Q: The target is a DUF5615 family PIN-like protein: MKFLVDVCLSREVAGAVAAAQGNCLHWLAIGPDNARDSEIMAWCTTNDHVLITADQDFGSILKYTGAKGPSVILLRTPDHAPATVVPLVLDVIERFAKELKDGCLIAVDERAARLRRLPIE

The starting binder is a nanobody, numbered sequentially along its chain: QVQLQESGGGLVQAGGSLRLSCAGSGRTSGIQVMAWFRQAPGKEREFVSSILRSSGTTVYRDSVKGRFTIARDNAANAVYLQMNSLKPEDTAVYYCAAWDALEQTRYWGQGTQVTVSS

Here is the predicted structure of the unmutated complex.
Amino acid sequence: MKFLVDVCLSREVAGAVAAAQGNCLHWLAIGPDNARDSEIMAWCTTNDHVLITADQDFGSILKYTGAKGPSVILLRTPDHAPATVVPLVLDVIERFAKELKDGCLIAVDERAARLRRLPIE
Amino acid sequence: QVQLQESGGGLVQAGGSLRLSCAGSGRTSGIQVMAWFRQAPGKEREFVSSILRSSGTTVYRDSVKGRFTIARDNAANAVYLQMNSLKPEDTAVYYCAAWDALEQTRYWGQGTQVTVSS
């Protein structure tokens, strides 16, 4: 399973996911820093990547468009430091691998992970 | 590490074409993305185009879409940028870049000058 880390999260997050899962890119390796959210999502769909982001707009886009993908791991933590984010991301990937392959939105913070299957209706 | 060598820059009139080449050598096993960036005098380095080595999927800066084409040759560890319909605002030093996803490191070439006269 392949992962893409959005610009709002550090390259260290992408490195930790790559070390654990074998395949993770950061958006700045691929595209401009001012890319539209729709462009990042389209890239993820075309290249079969799960999007890891802290940008709440991706959840809203999935809901508004009724899209079947990409799967999104949405961080709802108070800070986005790797020490905060990496354990949560790796836990979600391990626990929800099947759902992430099938298409879902997972909102996660330090207390819970909340899953919604795509498309969101 | 990875060493990157650009070539193909030069002076061209507006509306003309150039083809940039970038040859990679050294350890390339972790390189997943090849890209072109450019830097005009007094400006920050900006993204131009990228290509994913595995699938060949490309990304372009909006201002170059339809005019520039990135291509790869994985066996040669090379990337190319075909630049058509060149404009004076394309004048810059063009840099090849390679992204190692495991090391989280981007490697840069030394750059090649492209000058587009009106």
């Amino acid at each position: 399973m392949k992962f893409l880390v959005d610009v709002c999260l550090s390259r260290e997050v992408a490195g930790a996911v790559a070390a654990a899962q074998g395949n993770c890119l950061h958006w700045l390796a691929i595209g401009p820093d001012n890319a539209r959210d729709s462009e990042i999502m389209a890239w993820c769909t075309t290249n079969d990547h799960v999007l890891i982001t802290a940008d709440q707009d991706f959840g809203s886009i999935l809901k508004y468009t009724g899209a079947k993908g990409p799967s999104v791991i949405l961080l709802r933590t108070p800070d986005h430091a790797p020490a905060t984010v990496v354990p949560l991301v790796l836990d979600v990937i391990e626990r929800f691998a099947k759902e992430l392959k099938d298409g879902c939105l997972i909102a996660v913070d330090e207390r819970a992970a909340r899953l919604r299957r795509l498309p969101i209706e | 590490q990875v060493q990157l060598q650009e070539s193909g820059g030069g002076l061209v009139q507006a509306g003309g074409s150039l083809r940039l080449s970038c040859a990679g050598s050294g350890r390339t096993s972790g390189i997943q993305v090849m890209a072109w960036f450019r830097q005009a005098p007094g400006k920050e380095r900006e993204f131009v185009s990228s290509i994913l080595r595995s699938s060949g999927t490309t990304v372009y800066r909006d201002s170059v879409k339809g005019r520039f084409t990135i291509a790869r040759d994985n066996a040669a560890n090379a990337v190319y940028l075909q630049m058509n319909s060149l404009k004076p605002e394309d004048t810059a030093v063009y840099y090849c870049a390679a992204w190692d996803a495991l090391e989280q490191t981007r490697y840069w070439g030394q750059g090649t000058q492209v000058t587009v006269s009106s």

A: Every structure and binding outcome here comes from computation rather than experiment.

Q: What does R to P at position 106 do to the binder's predicted affinity?

A: It lowers it sharply. R106, in CDR3, hydrogen-bonds to the backbone of target L28. Proline cannot donate that bond and may distort the loop, though the variant yields no reliable pose to check.

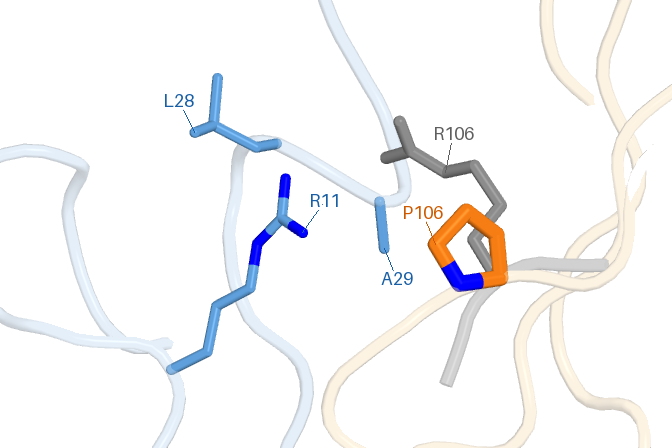
R to P at position 106, overlaid on the earlier pose near target R11, L28 and A29, with the old side chain gray, the new orange and target residues blue. Here and below, any dashes link polar atoms that lie close in one sampled model; the text follows the consensus of the predictions, so the two can differ.

Q: Do S to A at position 50 and Q to W at position 104 together improve modelled affinity?

A: No, it drops steeply, and the binder cannot be placed with confidence. S50, in CDR2, touches target I30 and hydrogen-bonds to its backbone, while Q104, in CDR3, rests against target A14 and G15. Either the missing hydroxyl or the added bulk could be responsible.

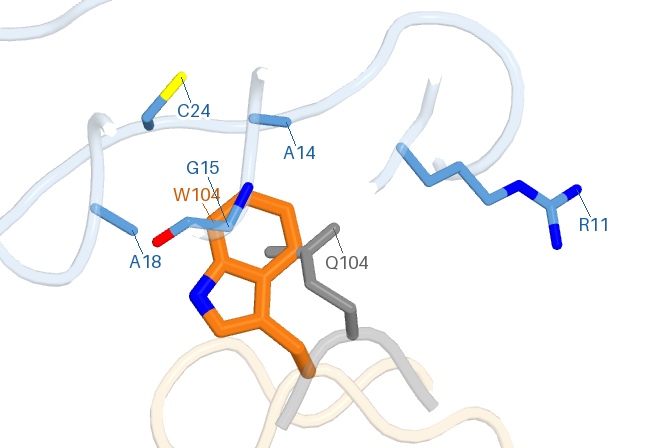
Q to W at position 104, overlaid on the earlier pose near target R11, A14, G15, A18 and C24.

Q: Does T to Y at position 105 push expected affinity up or down?

A: Up, and this variant becomes the incumbent, the design that later substitutions build on. Neither side chain at this CDR3 position keeps hold of the target, so contacts don't explain the gain.

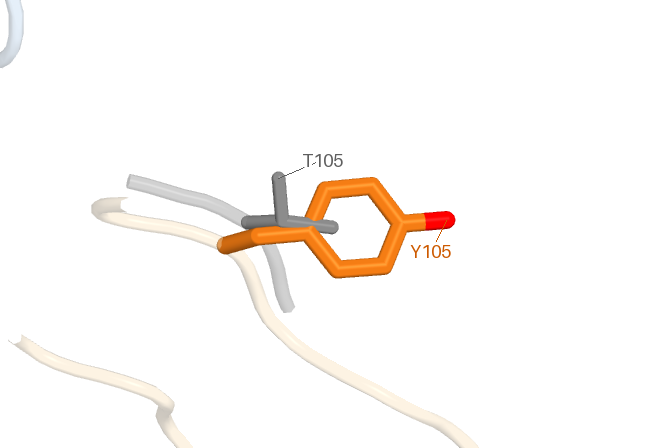
T to Y at position 105, with no target residue close enough to draw.

Q: How does Q to E at position 104 affect predicted binding?

A: It weakens it greatly. In the incumbent, Q104 lies against target A14 and G15 and hydrogen-bonds to the C24 backbone. Glutamate engages only G15, through packing and a backbone hydrogen bond. Trading an amide that can donate hydrogen bonds for a charge may suit this patch poorly.

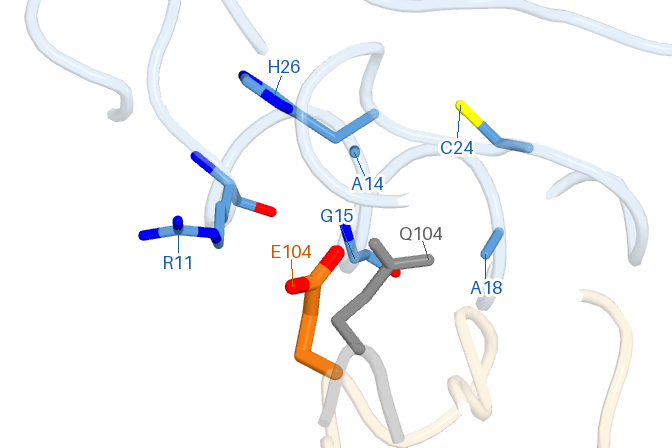
Q to E at position 104, with target R11, A14, G15, A18, C24 and H26.

Q: Can you tell me whether L to F at position 52 improves computed affinity?

A: No, affinity is predicted to fall a long way. L52, in CDR2, leans on target W43. A rigid ring may fit less easily, but without a dependable pose that is a guess.

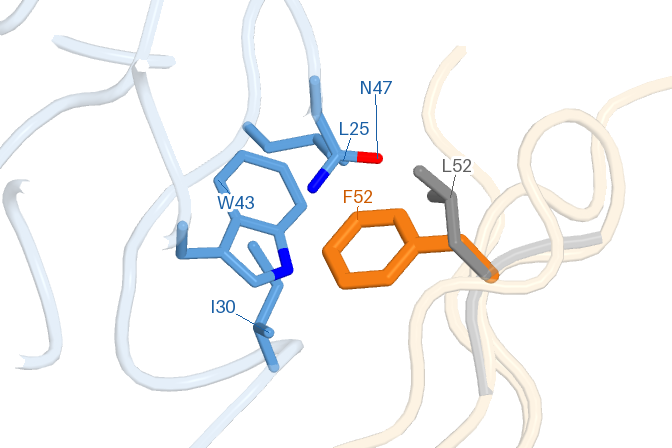
L to F at position 52, overlaid on the earlier pose near target L25, I30, W43 and N47.

Q: Which way does T to S at position 57 move modelled affinity?

A: Up, so S57 joins Y105 in the incumbent. This CDR2 residue keeps its hydrogen bond to target N47 but stops packing against it, and binder K65 gains a salt bridge to target E39. Removing the methyl group may let the surfaces settle more comfortably.

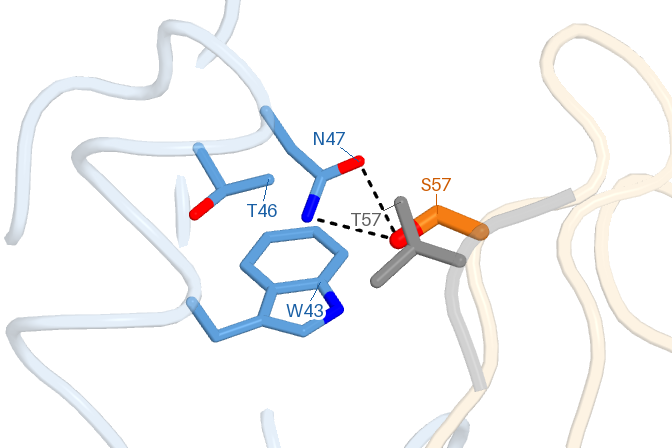
T to S at position 57, with target W43, T46 and N47.

Q: What does L to Q at position 52 do to expected affinity?

A: It lowers it. Leucine sits against target W43, whereas glutamine only grazes L25, W43 and N47. A polar amide is probably a poorer partner for this largely hydrophobic patch.

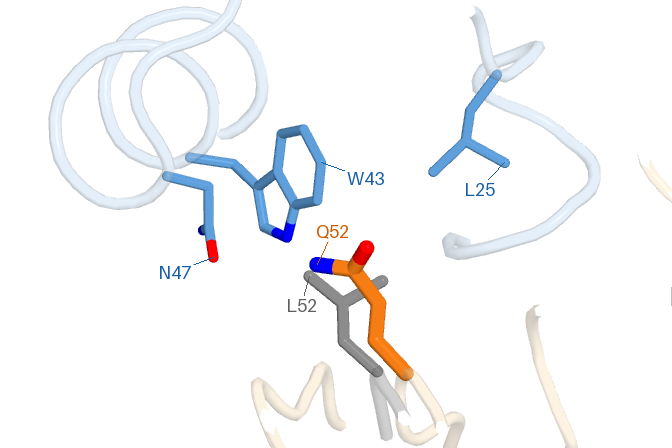
L to Q at position 52, with target L25, W43 and N47.

Q: Is predicted affinity improved by S to W at position 57 with A to T at position 101?

A: No, it drops heavily. W57 lies across target W43, T46 and N47 but gives up the N47 hydrogen bond. In CDR3, A101 skims target A18, C24 and L25, while T101 packs against L25. Binder V33 also loses target A29, and the K65 salt bridge goes. The new packing apparently fails to repay these losses, though neither substitution can be blamed alone.

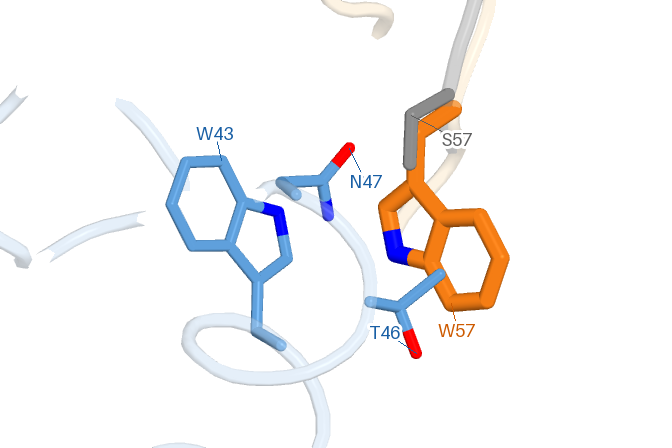
S to W at position 57, with target W43, T46 and N47.

Q: Do S to V at position 55 and V to I at position 59 send computed affinity up or down?

A: Far down. Both sit in CDR2. Position 55 loses its faint contact with target N47. Position 59 goes from brushing target I30, G31, P32 and W43 to packing against W27, I30 and W43, and binder K65 loses its salt bridge. The lost hydroxyl or a shift forced by isoleucine might explain it, but their effects aren't separated.

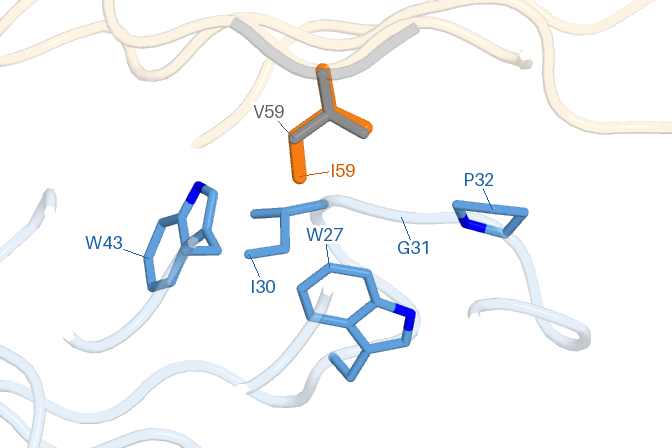
V to I at position 59, with target W27, I30, G31, P32 and W43.

Q: What happens to modelled affinity with R to I at position 106?

A: It falls sharply. The hydrogen bond to the target's L28 backbone disappears, and isoleucine scarcely reaches target R11. Binder Q104 picks up R11, but binder V33 loses target L25 and A29. Together with the proline result, this suggests that arginine's bond helps anchor the loop.

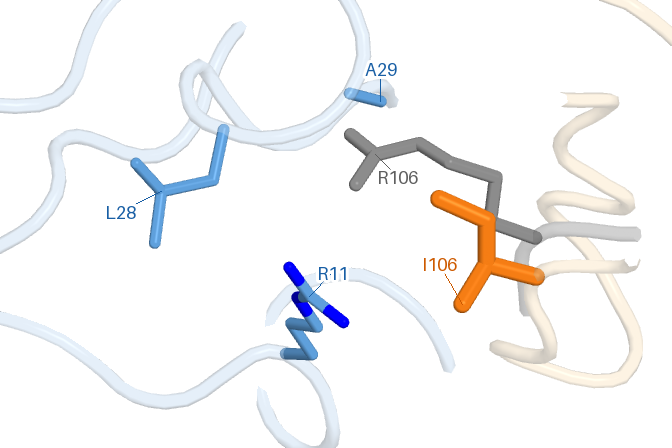
R to I at position 106, with target R11, L28 and A29.

Q: Does W to E at position 99 improve predicted affinity?

A: No, it holds about steady, and the incumbent keeps W99. This CDR3 tryptophan rests on target R11 and A29. Glutamate retains A29 and forms a salt bridge with R11, while binder V33 loses its A29 contact. The charge pair may offset the lost packing.

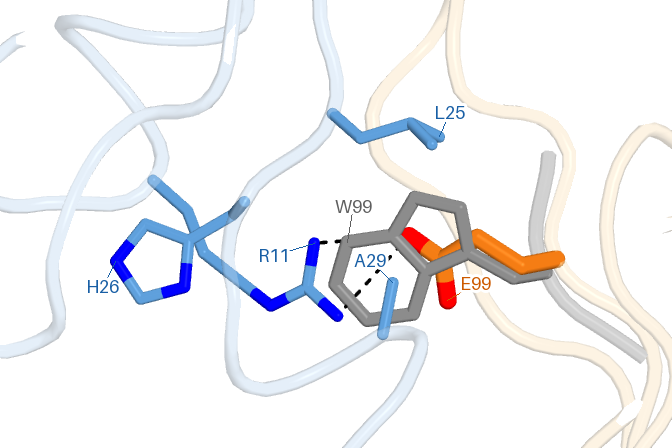
W to E at position 99, with target R11, L25, H26 and A29.

Q: In your view, does L to V at position 52 push expected affinity up or down?

A: Down. Packing against target W43 gives way to marginal contact with L25, I30 and W43, and binder K65 loses its bridge to target E39. Valine seems too short to fill the space.

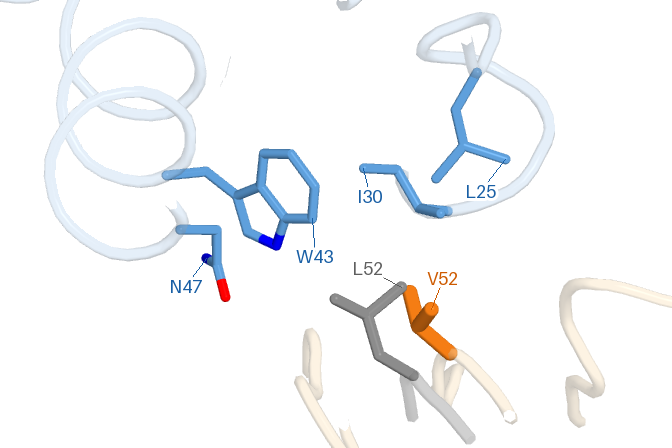
L to V at position 52, with target L25, I30, W43 and N47.

Q: What does W to Y at position 99 do to computed affinity?

A: Nothing meaningful, so the incumbent stands. Tyrosine keeps target A29 and exchanges R11 for L25, while binder V33 again loses A29. One set of contacts appears roughly as useful as the other.

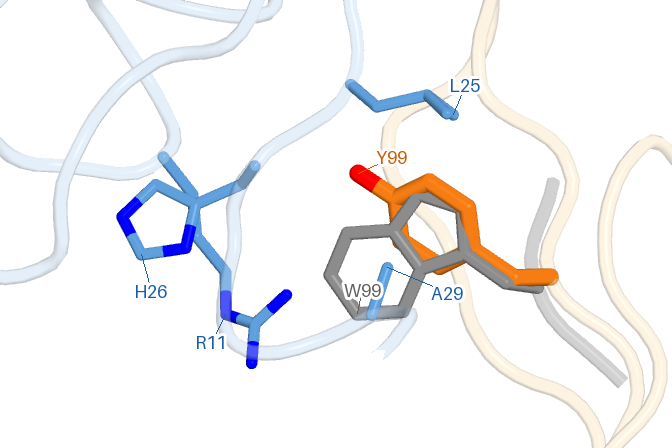
W to Y at position 99, with target R11, L25, H26 and A29.

Q: Is modelled binding any stronger with W to K at position 99?

A: No, it is far weaker, and no trustworthy pose emerges. Lysine would put a positive charge where tryptophan meets target R11. Repulsion is a plausible cause, since glutamate and tyrosine are both tolerated.

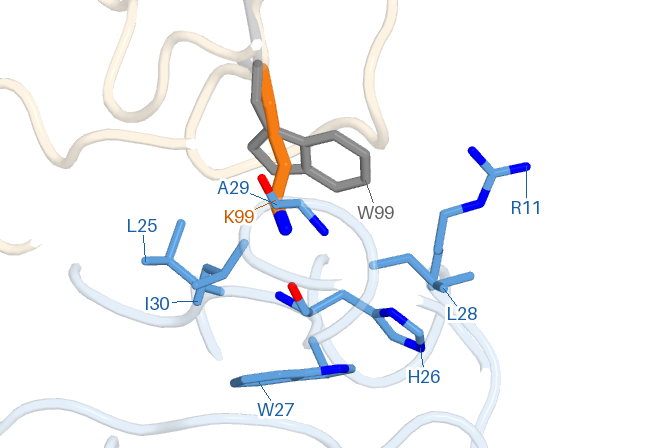
W to K at position 99, overlaid on the earlier pose near target R11 and L25 through I30.

Q: Which way do L to Y at position 52 and S to D at position 54 move predicted affinity?

A: Up, and both enter the incumbent. Tyrosine keeps leucine's contact with target W43 and adds L25, N47 and H49. Also in CDR2, S54 has no lasting contact, whereas D54 just reaches target K2. Binder V33 loses target A29. Broader packing and a weak charge attraction could both help, but neither substitution is tested alone. The contacts leave unexplained why phenylalanine at 52 fares so differently.

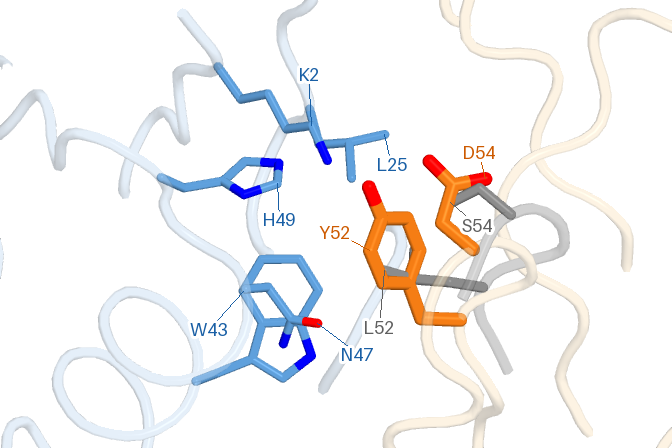
L to Y at position 52 and S to D at position 54, with target K2, L25, W43, N47 and H49.

Q: How does S to L at position 50 change expected affinity?

A: It lowers it greatly, leaving the binder's placement uncertain. Leucine's side chain cannot reproduce serine's hydrogen bond to the target's I30 backbone, and it probably crowds that close approach.

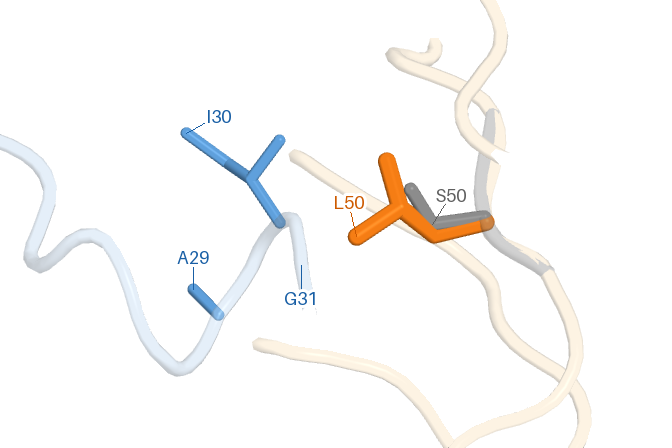
S to L at position 50, overlaid on the earlier pose near target A29, I30 and G31.

Q: Does S to K at position 50 improve computed affinity?

A: No, it plunges, again without a reliable pose. Lysine can donate hydrogen bonds, but it is likely too long, and its charge too costly to bury, to replace serine against target I30.

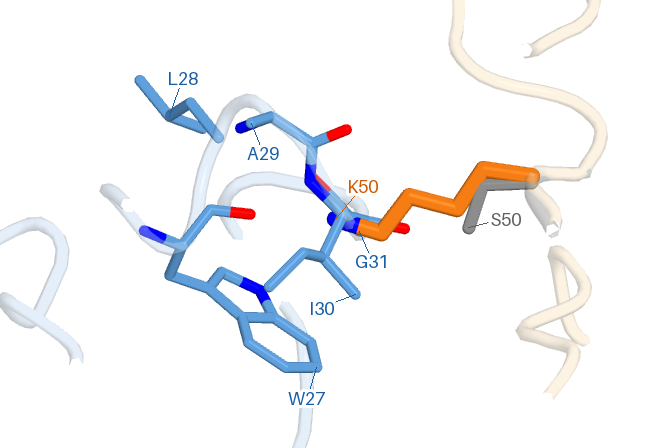
S to K at position 50, overlaid on the earlier pose near target W27, L28, A29, I30 and G31.

Q: Which design is best overall?

A: The incumbent carrying T to Y at position 105, T to S at position 57, L to Y at position 52 and S to D at position 54. It is predicted to bind far better than the start, with a confidently modelled interface.

Its sequence is: QVQLQESGGGLVQAGGSLRLSCAGSGRTSGIQVMAWFRQAPGKEREFVSSIYRDSGSTVYRDSVKGRFTIARDNAANAVYLQMNSLKPEDTAVYYCAAWDALEQYRYWGQGTQVTVSS

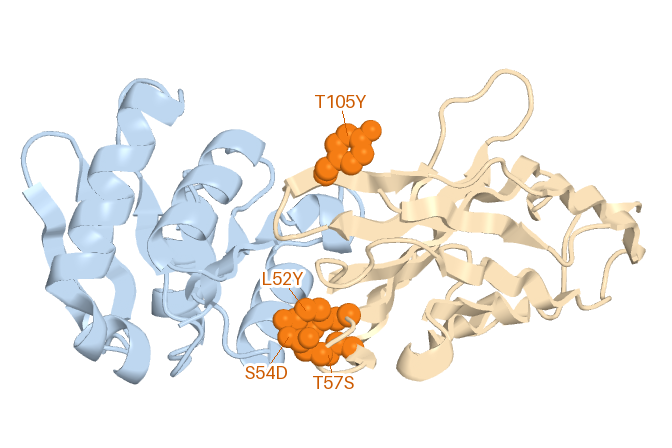
The whole final complex, with the target pale blue, the binder pale orange and side chains that differ from the start as orange spheres.

Q: What does this target want from a binder?

A: The predictions favor a close fit around target L25 and L28 through P32. Binder V33 and F47 supply packing there, while S50 and R106 hydrogen-bond to the backbone. Every variant replacing either of those last two does much worse.

Around target W43 and N47, they favor binder Y52 paired with D54, plus small hydroxyl side chains at 55 and 57 to bond with N47. In CDR3, they prefer neutral Q104 against target A14 and G15, and Y105 for reasons the contacts don't reveal. Position 99 accepts tryptophan, tyrosine or glutamate. Framework D62 adds a salt bridge to target R36, though no variant tests it.

The predictions argue against lysine at 99, glutamate at 104, long side chains at 50, proline or isoleucine at 106, and lone changes to valine, glutamine or phenylalanine at 52. Extra packing is no guarantee either, since the variants that add it at 57 or 59 while removing a hydroxyl near target N47 fare far worse.